Interface edits in a minibinder against bacterial hypoxanthine phosphoribosyltransferase

The target was a bacterial hypoxanthine phosphoribosyltransferase.

Target sequence: MDGCGGFVNRHTLADYISEESISEKVAELAEKINNDFAGRDLLVVGVLKGSFIFMADLVRKLDKPVVETAFITVSSYKGASTKSSGSVQLVCDIDKPLKDKCVLLVEDIVDTGYTINYLTKMLKVRDPDYVGVCTLLDKPSRRIMDFTPDYIGFSIPDKFVVGYGLDYDGRYRNLADVRVVEFQ

Starting binder: WRLELDADEKELSVYNDRTGEESKFTGETIEEVFDKARKEYGEPSDFLEYMFMAFYRMLLEEIAKNQ

Folding the sequences together gives this model.
Amino acid sequence: MDGCGGFVNRHTLADYISEESISEKVAELAEKINNDFAGRDLLVVGVLKGSFIFMADLVRKLDKPVVETAFITVSSYKGASTKSSGSVQLVCDIDKPLKDKCVLLVEDIVDTGYTINYLTKMLKVRDPDYVGVCTLLDKPSRRIMDFTPDYIGFSIPDKFVVGYGLDYDGRYRNLADVRVVEFQ
Amino acid sequence: WRLELDADEKELSVYNDRTGEESKFTGETIEEVFDKARKEYGEPSDFLEYMFMAFYRMLLEEIAKNQ
């Protein structure tokens, strides 16, 4: 019996990657990025919403490159009038040439690689010196595109995860750790 | 640039915030709508073509996650 109205799928959350492990990995990734891009102009592009916590924690530890930030956002949108059921909007706030800049895309998770492949190609049109990908989580077993992220936090099996910015039905982004969703 | 999809009306709006230009594309399926926009703006392999493809994939991934 379902216990409460408004349910999507019944599920429980199991511990997986602790807050401490995440913090340690973010510091490790930041050190590698600092060394690799020391003295360079680095545009860090967060793919929202899922990456927002990882992106914030990562960039606050980048102290050797000259860092700028930009975002690519996908969100639900309703106009001032709510006559329609809603729409989905993509906003990219990159409108300047990227010549002489290194660009680093930041994702929460990469699985098939389709989205990140197209975003990388999009950025390359603006002629940057470098385009790379940093992801907190990688699911190589789900990979379809011939692609490997340049900076990987944790490689995980094909499990559905939430927390540290990752959501299920808009929920759980605020958890300090990453947990596995176990459907009933 | 800003892209907006109204899935119920099957209408994709493309806004160039810098120039104020706006274009709209409609079709019988969401895939057709994106295909029309890509053909109008995306040749040859420019910024918007890849942005449309990325947006479409992000939509598919979000739909699959909520199934």

All structures and outcomes here came from computational prediction, and none was confirmed by experiment.

The first mutant, E4T+A7I+R57F, was predicted to bind far better than the start. On the binder's first strand, Thr4 hydrogen-bonded to target Gln89, whereas Glu4 had rested against Tyr77. In the following loop, Ala7 had made no lasting contact, but Ile7 lay against target Ser85 and Gly86 and formed a backbone hydrogen bond with the latter, plausibly extending the strand pairing between the proteins. On the second helix, Phe57 kept the arginine's contacts with target Tyr114 and Tyr118 and lost Thr115. No edit could be credited alone, and all three entered the running best.

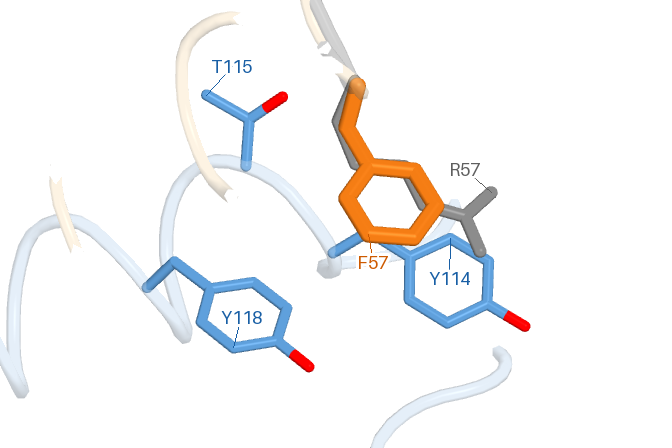
R57F beside target Tyr114, Thr115 and Tyr118, with the old side chain gray, the new one orange and target residues blue. The close-ups each come from a single predicted structure, whose polar contacts are dashed; the text counts only contacts that most of the models share.

F55Q+F57V ranked far lower than the running best and was dropped. Phe55, on the second helix, had covered target Val88, Gln89 and Leu90. Glutamine still touched Leu90 and hydrogen-bonded to the Val88 backbone, but a polar amide was probably a poor substitute on this greasy patch. Val57 reached both target tyrosines, although its smaller size may have contributed to the loss.

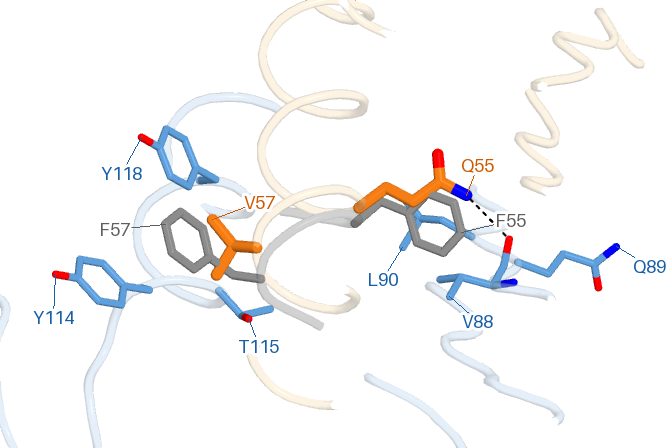
F55Q+F57V with target Val88, Gln89, Leu90, Tyr114 and Tyr118.

M58I alone was expected to help, and it joined the running best. In the same helix, Met58 had contacted target Val74, Thr115 and Leu119. Isoleucine kept the first two and exchanged Leu119 for Leu90, while binder Glu62 gained contact with target Val88. A compact, less flexible side chain seemingly suited this hydrophobic site enough to outweigh hydrogen bonds lost elsewhere.

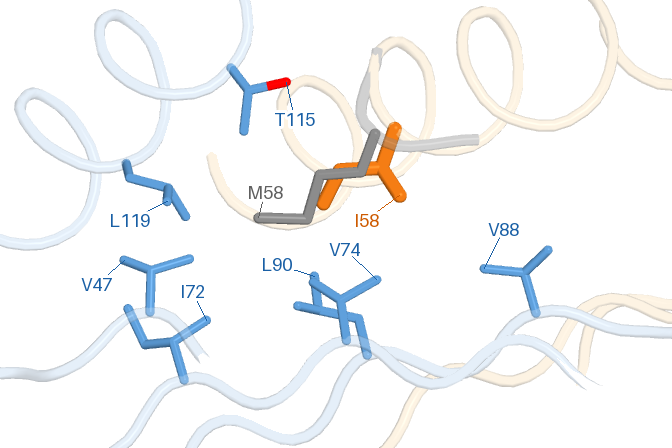
M58I among target Val74, Val88, Leu90, Thr115 and Leu119.

D6E+Y50I+M53R was predicted to be very damaging and was discarded. Strand position 6 only grazed target Gly86 and Ser87 with either acid. On the helix, Tyr50 had spanned target Tyr118, Lys121, Met122 and Val125, and isoleucine no longer reached Val125. Arg53 met target Tyr118 as methionine had. Binder Ala54 and Ile58 also lost contacts with target leucines, suggesting that the helix sat less snugly.

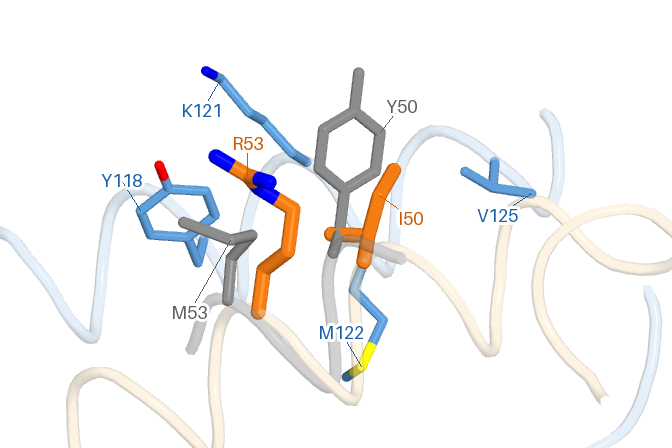
Y50I+M53R facing target Tyr118, Lys121, Met122 and Val125.

The helix mutant E49D+L59Y ranked higher and became the running best. Position 49 had no persistent target contact before or after, and Tyr59 only brushed target Val88, against which Leu59 had packed. The edited residues' contacts therefore did not explain the gain. It may have been indirect, since binder Asp8 picked up target Ser84 and binder Glu62 picked up Ser76.

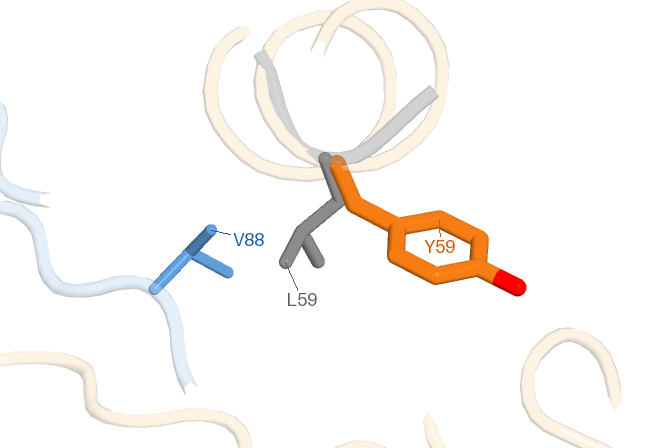
L59Y next to target Val88.

With L3N+Y50M+M53V, predicted binding was much worse, so the running best stood. Asn3 preserved the strand's backbone hydrogen bond to target Leu90. Met50, however, retained only target Met122 from the tyrosine's broad footprint, Val53 let go of Tyr118, and the unedited binder Met51 lost Leu90 and Cys92. Thinner hydrophobic coverage was a likely cause, though the polar residue in the strand could also have mattered.

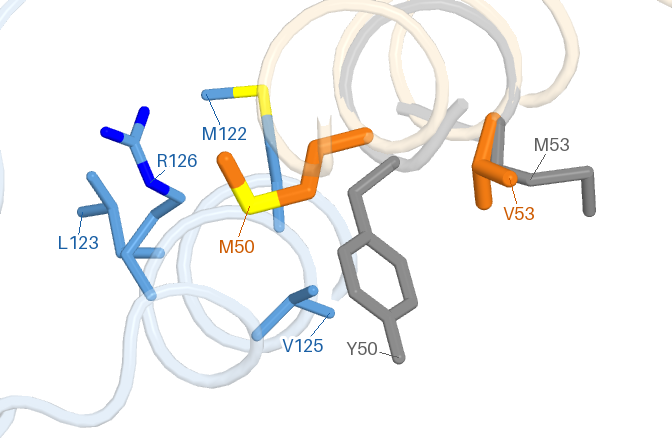
Y50M+M53V near target Met122, Leu123, Val125 and Arg126, with the old binder laid onto the new pose.

M53S+F57E+E61Q was predicted to be tolerated, ranking about level, and was not adopted. Ser53 still touched target Tyr118, and Glu57 lay against Tyr114 and Tyr118 as phenylalanine had. Gln61 removed a negative charge near target Asp111 and hydrogen-bonded to Thr115. Either positions 53 and 57 were fairly permissive, or relief of the repulsion offset a cost there.

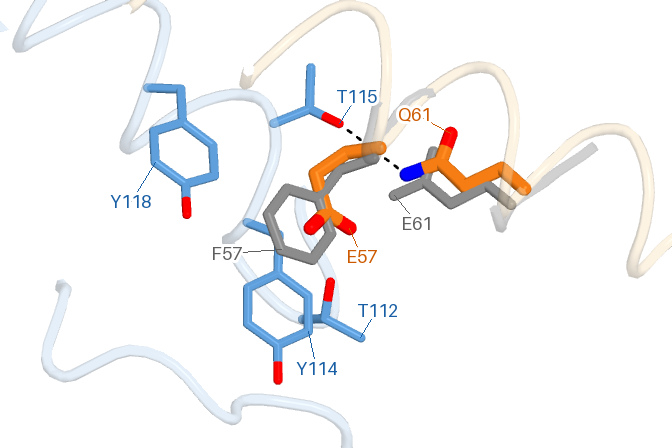
F57E+E61Q with target Thr112, Tyr114, Thr115 and Tyr118.

L5W+F55A was expected to hurt badly and was set aside. On the strand, Trp5 kept the backbone hydrogen bond to target Val88 but lost leucine's packing against it. Ala55 scarcely reached target Leu90, where phenylalanine had covered Val88 through Leu90. Both edits thus withdrew nonpolar contact from the same target strand, which probably accounted for the drop.

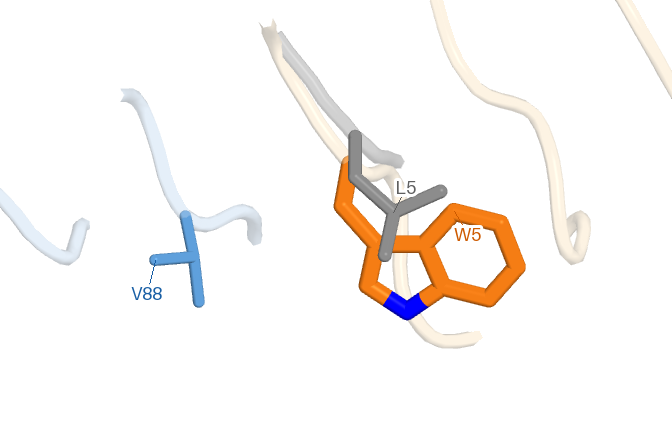
L5W beside target Val88.

F47M+I58L ranked far below the running best, which stayed unchanged. Near the start of the helix, Met47 held on to target Met122 and Val125 but lacked the ring's contact with Arg126, and binder Asp46 lost Val125. Leu58 touched target Val74 and Thr115 just as isoleucine had. These modest changes did not fully explain so large a fall, and side-chain shape may have mattered at either site.

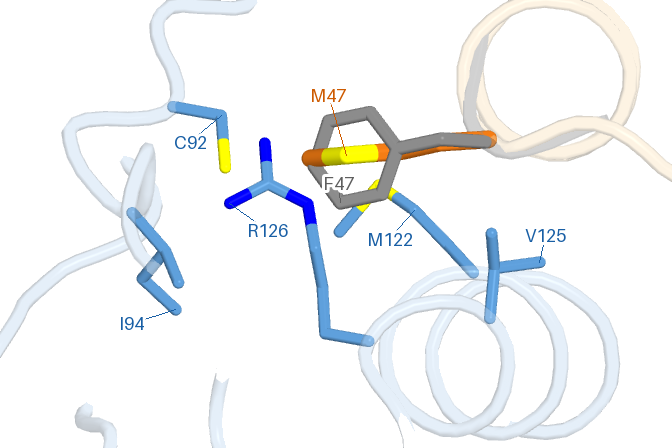
F47M among target Cys92, Ile94, Met122, Val125 and Arg126.

D8S+F47D was predicted to bind worse and was not kept. In the loop, Asp8 had touched target Ser84 and hydrogen-bonded to both the backbone and side chain of Ser85, whereas serine only skimmed Ser85 and Gly86. Asp47 formed a salt bridge with target Arg126, but it also put a charge against the nonpolar Met122 and Val125. The new ion pair apparently could not make up for the missing ring and loop bonds together.

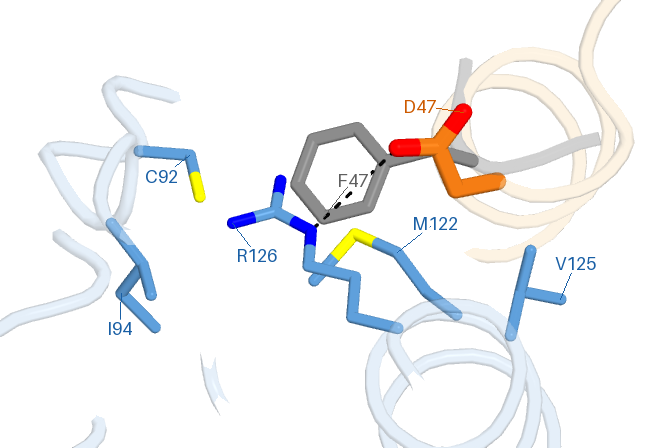
F47D among target Cys92, Ile94, Met122, Val125 and Arg126.

The next mutant, L5Q+A54V, ranked much lower and was also left behind. Gln5 maintained the backbone bond to target Val88 without leucine's packing. On the helix, Val54 contacted target Tyr118 and Leu119 as alanine had, while binder Asp46 and Phe47 both came away from Val125. Extra bulk at position 54 could have nudged the helix, but the strand edit was also a plausible cause.

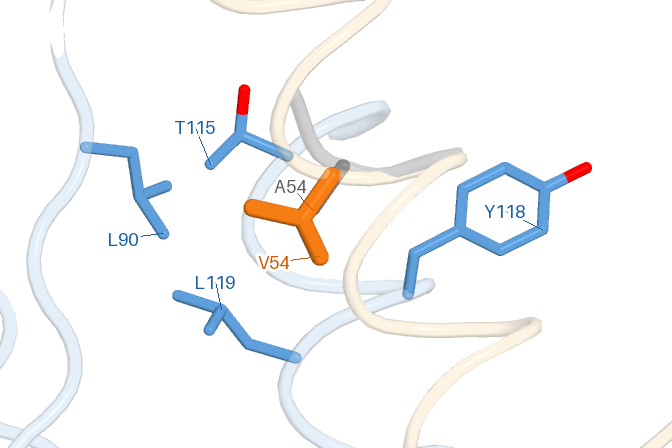
A54V with target Leu90, Thr115, Tyr118 and Leu119.

W1F+F57N+E62G was predicted to be damaging and went no further. Phe1 preserved the backbone hydrogen bond with target Cys92, and Asn57 still met Tyr114 and Tyr118. The clearest change was late in the helix, where Glu62 had hydrogen-bonded to target Ser76 and leaned on Val88. Glycine did neither and also tends to destabilize helices, making it a reasonable but unproven suspect.

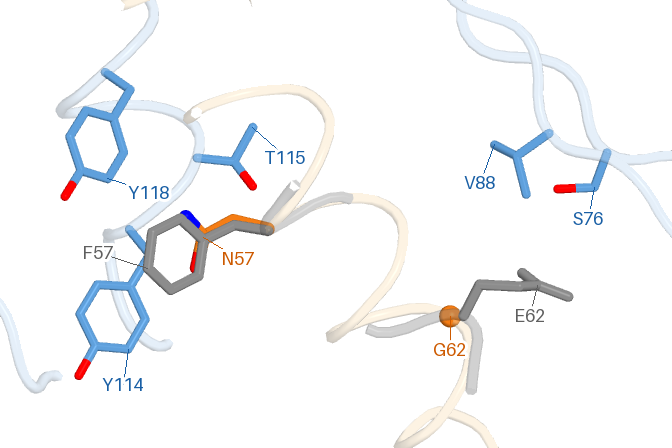
F57N+E62G with target Ser76, Val88, Tyr114 and Tyr118.

R2L+Y59F+E62Q was expected to hurt, leaving the running best in place. On the strand, Arg2 had lain across target Gln89 and Val91, and leucine reached only Gln89. Phe59 lost the tyrosine's faint touch on target Val88. Gln62 kept the hydrogen bond to target Ser76 but packed less against it. Several small losses may have added up, despite new contacts from binder Leu3 and Thr4.

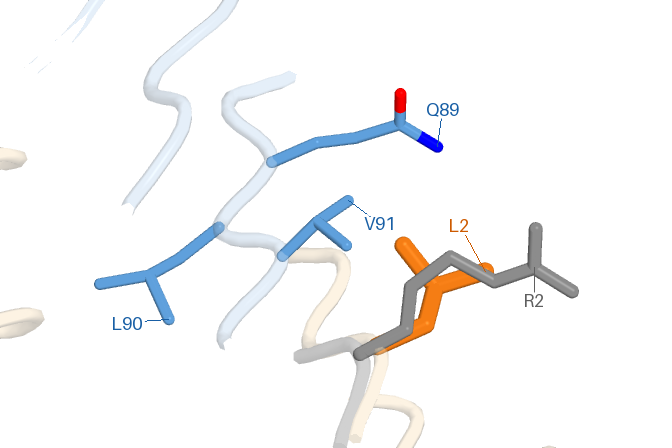
R2L beside target Gln89, Leu90 and Val91.

F55L by itself ranked about the same as the running best and was not carried forward. Leucine covered target Val88, Gln89 and Leu90, just as phenylalanine had. Taken with the glutamine and alanine mutants, this suggested that the site needed a sizeable hydrophobic side chain, which did not have to be aromatic.

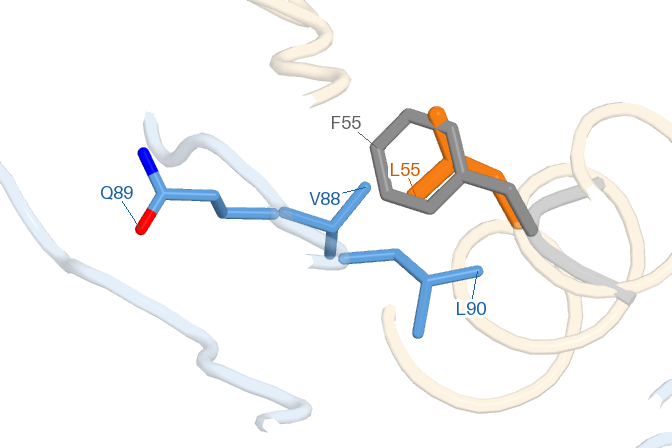
F55L against target Val88, Gln89 and Leu90.

The single edit L3F was predicted to be tolerated, with no clear gain, so Leu3 stayed. Both residues made the backbone hydrogen bond to target Leu90. Elsewhere, binder Ile58 gained contact with Leu90 and binder Ala54 lost Tyr118. Because position 3 engaged the target mainly through its backbone, exchanging one hydrophobic side chain for another presumably changed little.

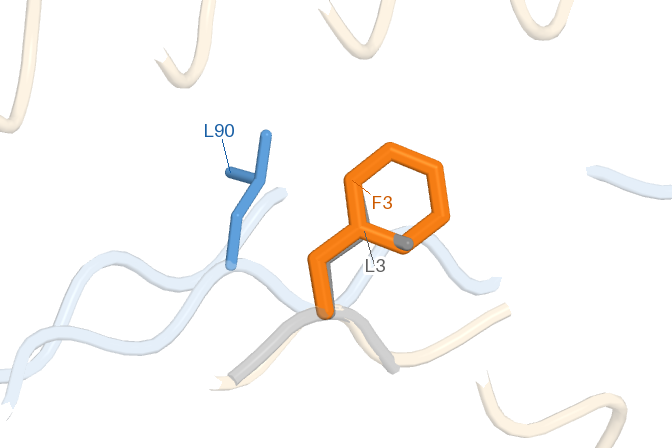
L3F next to target Leu90.

L5V was predicted to bind worse and was rejected. Valine kept the backbone bond to target Val88 but lost the packing against it, as tryptophan and glutamine had. Binder Asp8 also lost a hydrogen bond to target Ser85, and binder Asp46 and Phe47 parted from Val125. As a lone edit, this tied the loss to position 5 and suggested that leucine's length and shape mattered beyond simple hydrophobicity.

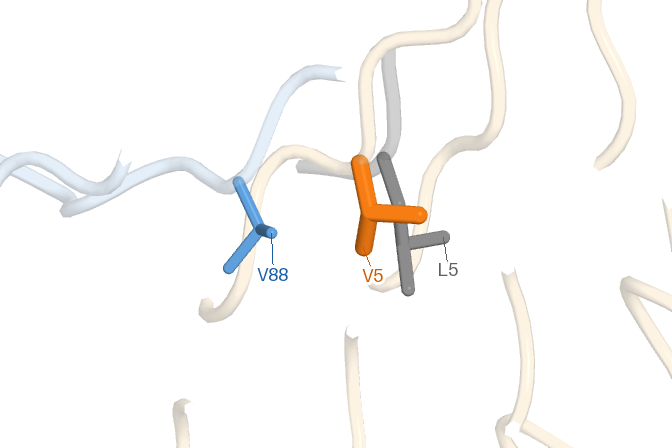
L5V beside target Val88.

The best design overall carried E4T+A7I+E49D+R57F+M58I+L59Y. It ranked far higher than the start, and its interface was predicted with confidence.

Final binder: WRLTLDIDEKELSVYNDRTGEESKFTGETIEEVFDKARKEYGEPSDFLDYMFMAFYFIYLEEIAKNQ

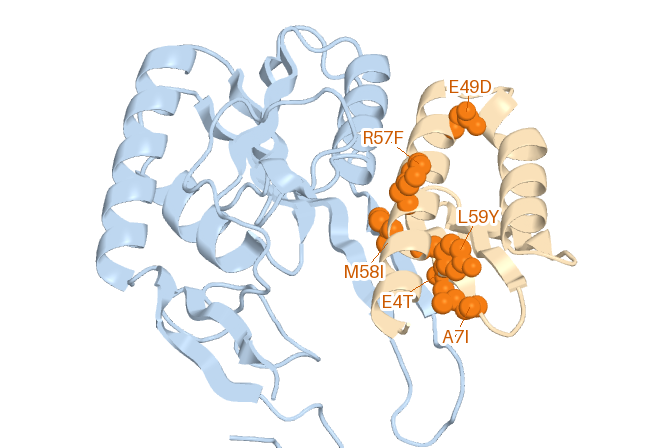
The final complex, with the target pale blue, the binder pale orange and side chains that differ from the start as orange spheres.

Against this target, the predictions favored a binder strand and loop whose positions 1, 3, 5 and 7 paired through the backbone with target Cys92, Leu90, Val88 and Gly86. The clearest side-chain preference there was leucine at position 5, against target Val88. Thr4 and Asp8 supplied hydrogen bonds, and Arg2 and Ile7 added packing, although none of these was tested alone.

On the binder helix, the predictions favored phenylalanine or leucine at 55 over the target strand, and isoleucine over methionine at 58, near target Val74 and Thr115. Combined edits pointed less firmly to aromatic rings at 47 and 50 around target Met122 and Val125, a small residue at 54, and a polar side chain at 62 long enough to reach target Ser76. Positions 53 and 57 appeared more accommodating. The changes to avoid were those seen in lower-ranked mutants: replacing Leu5, putting a tiny or polar residue at 55, removing the rings at 47 or 50, and trimming away the hydrogen-bonding groups at 8 or 62.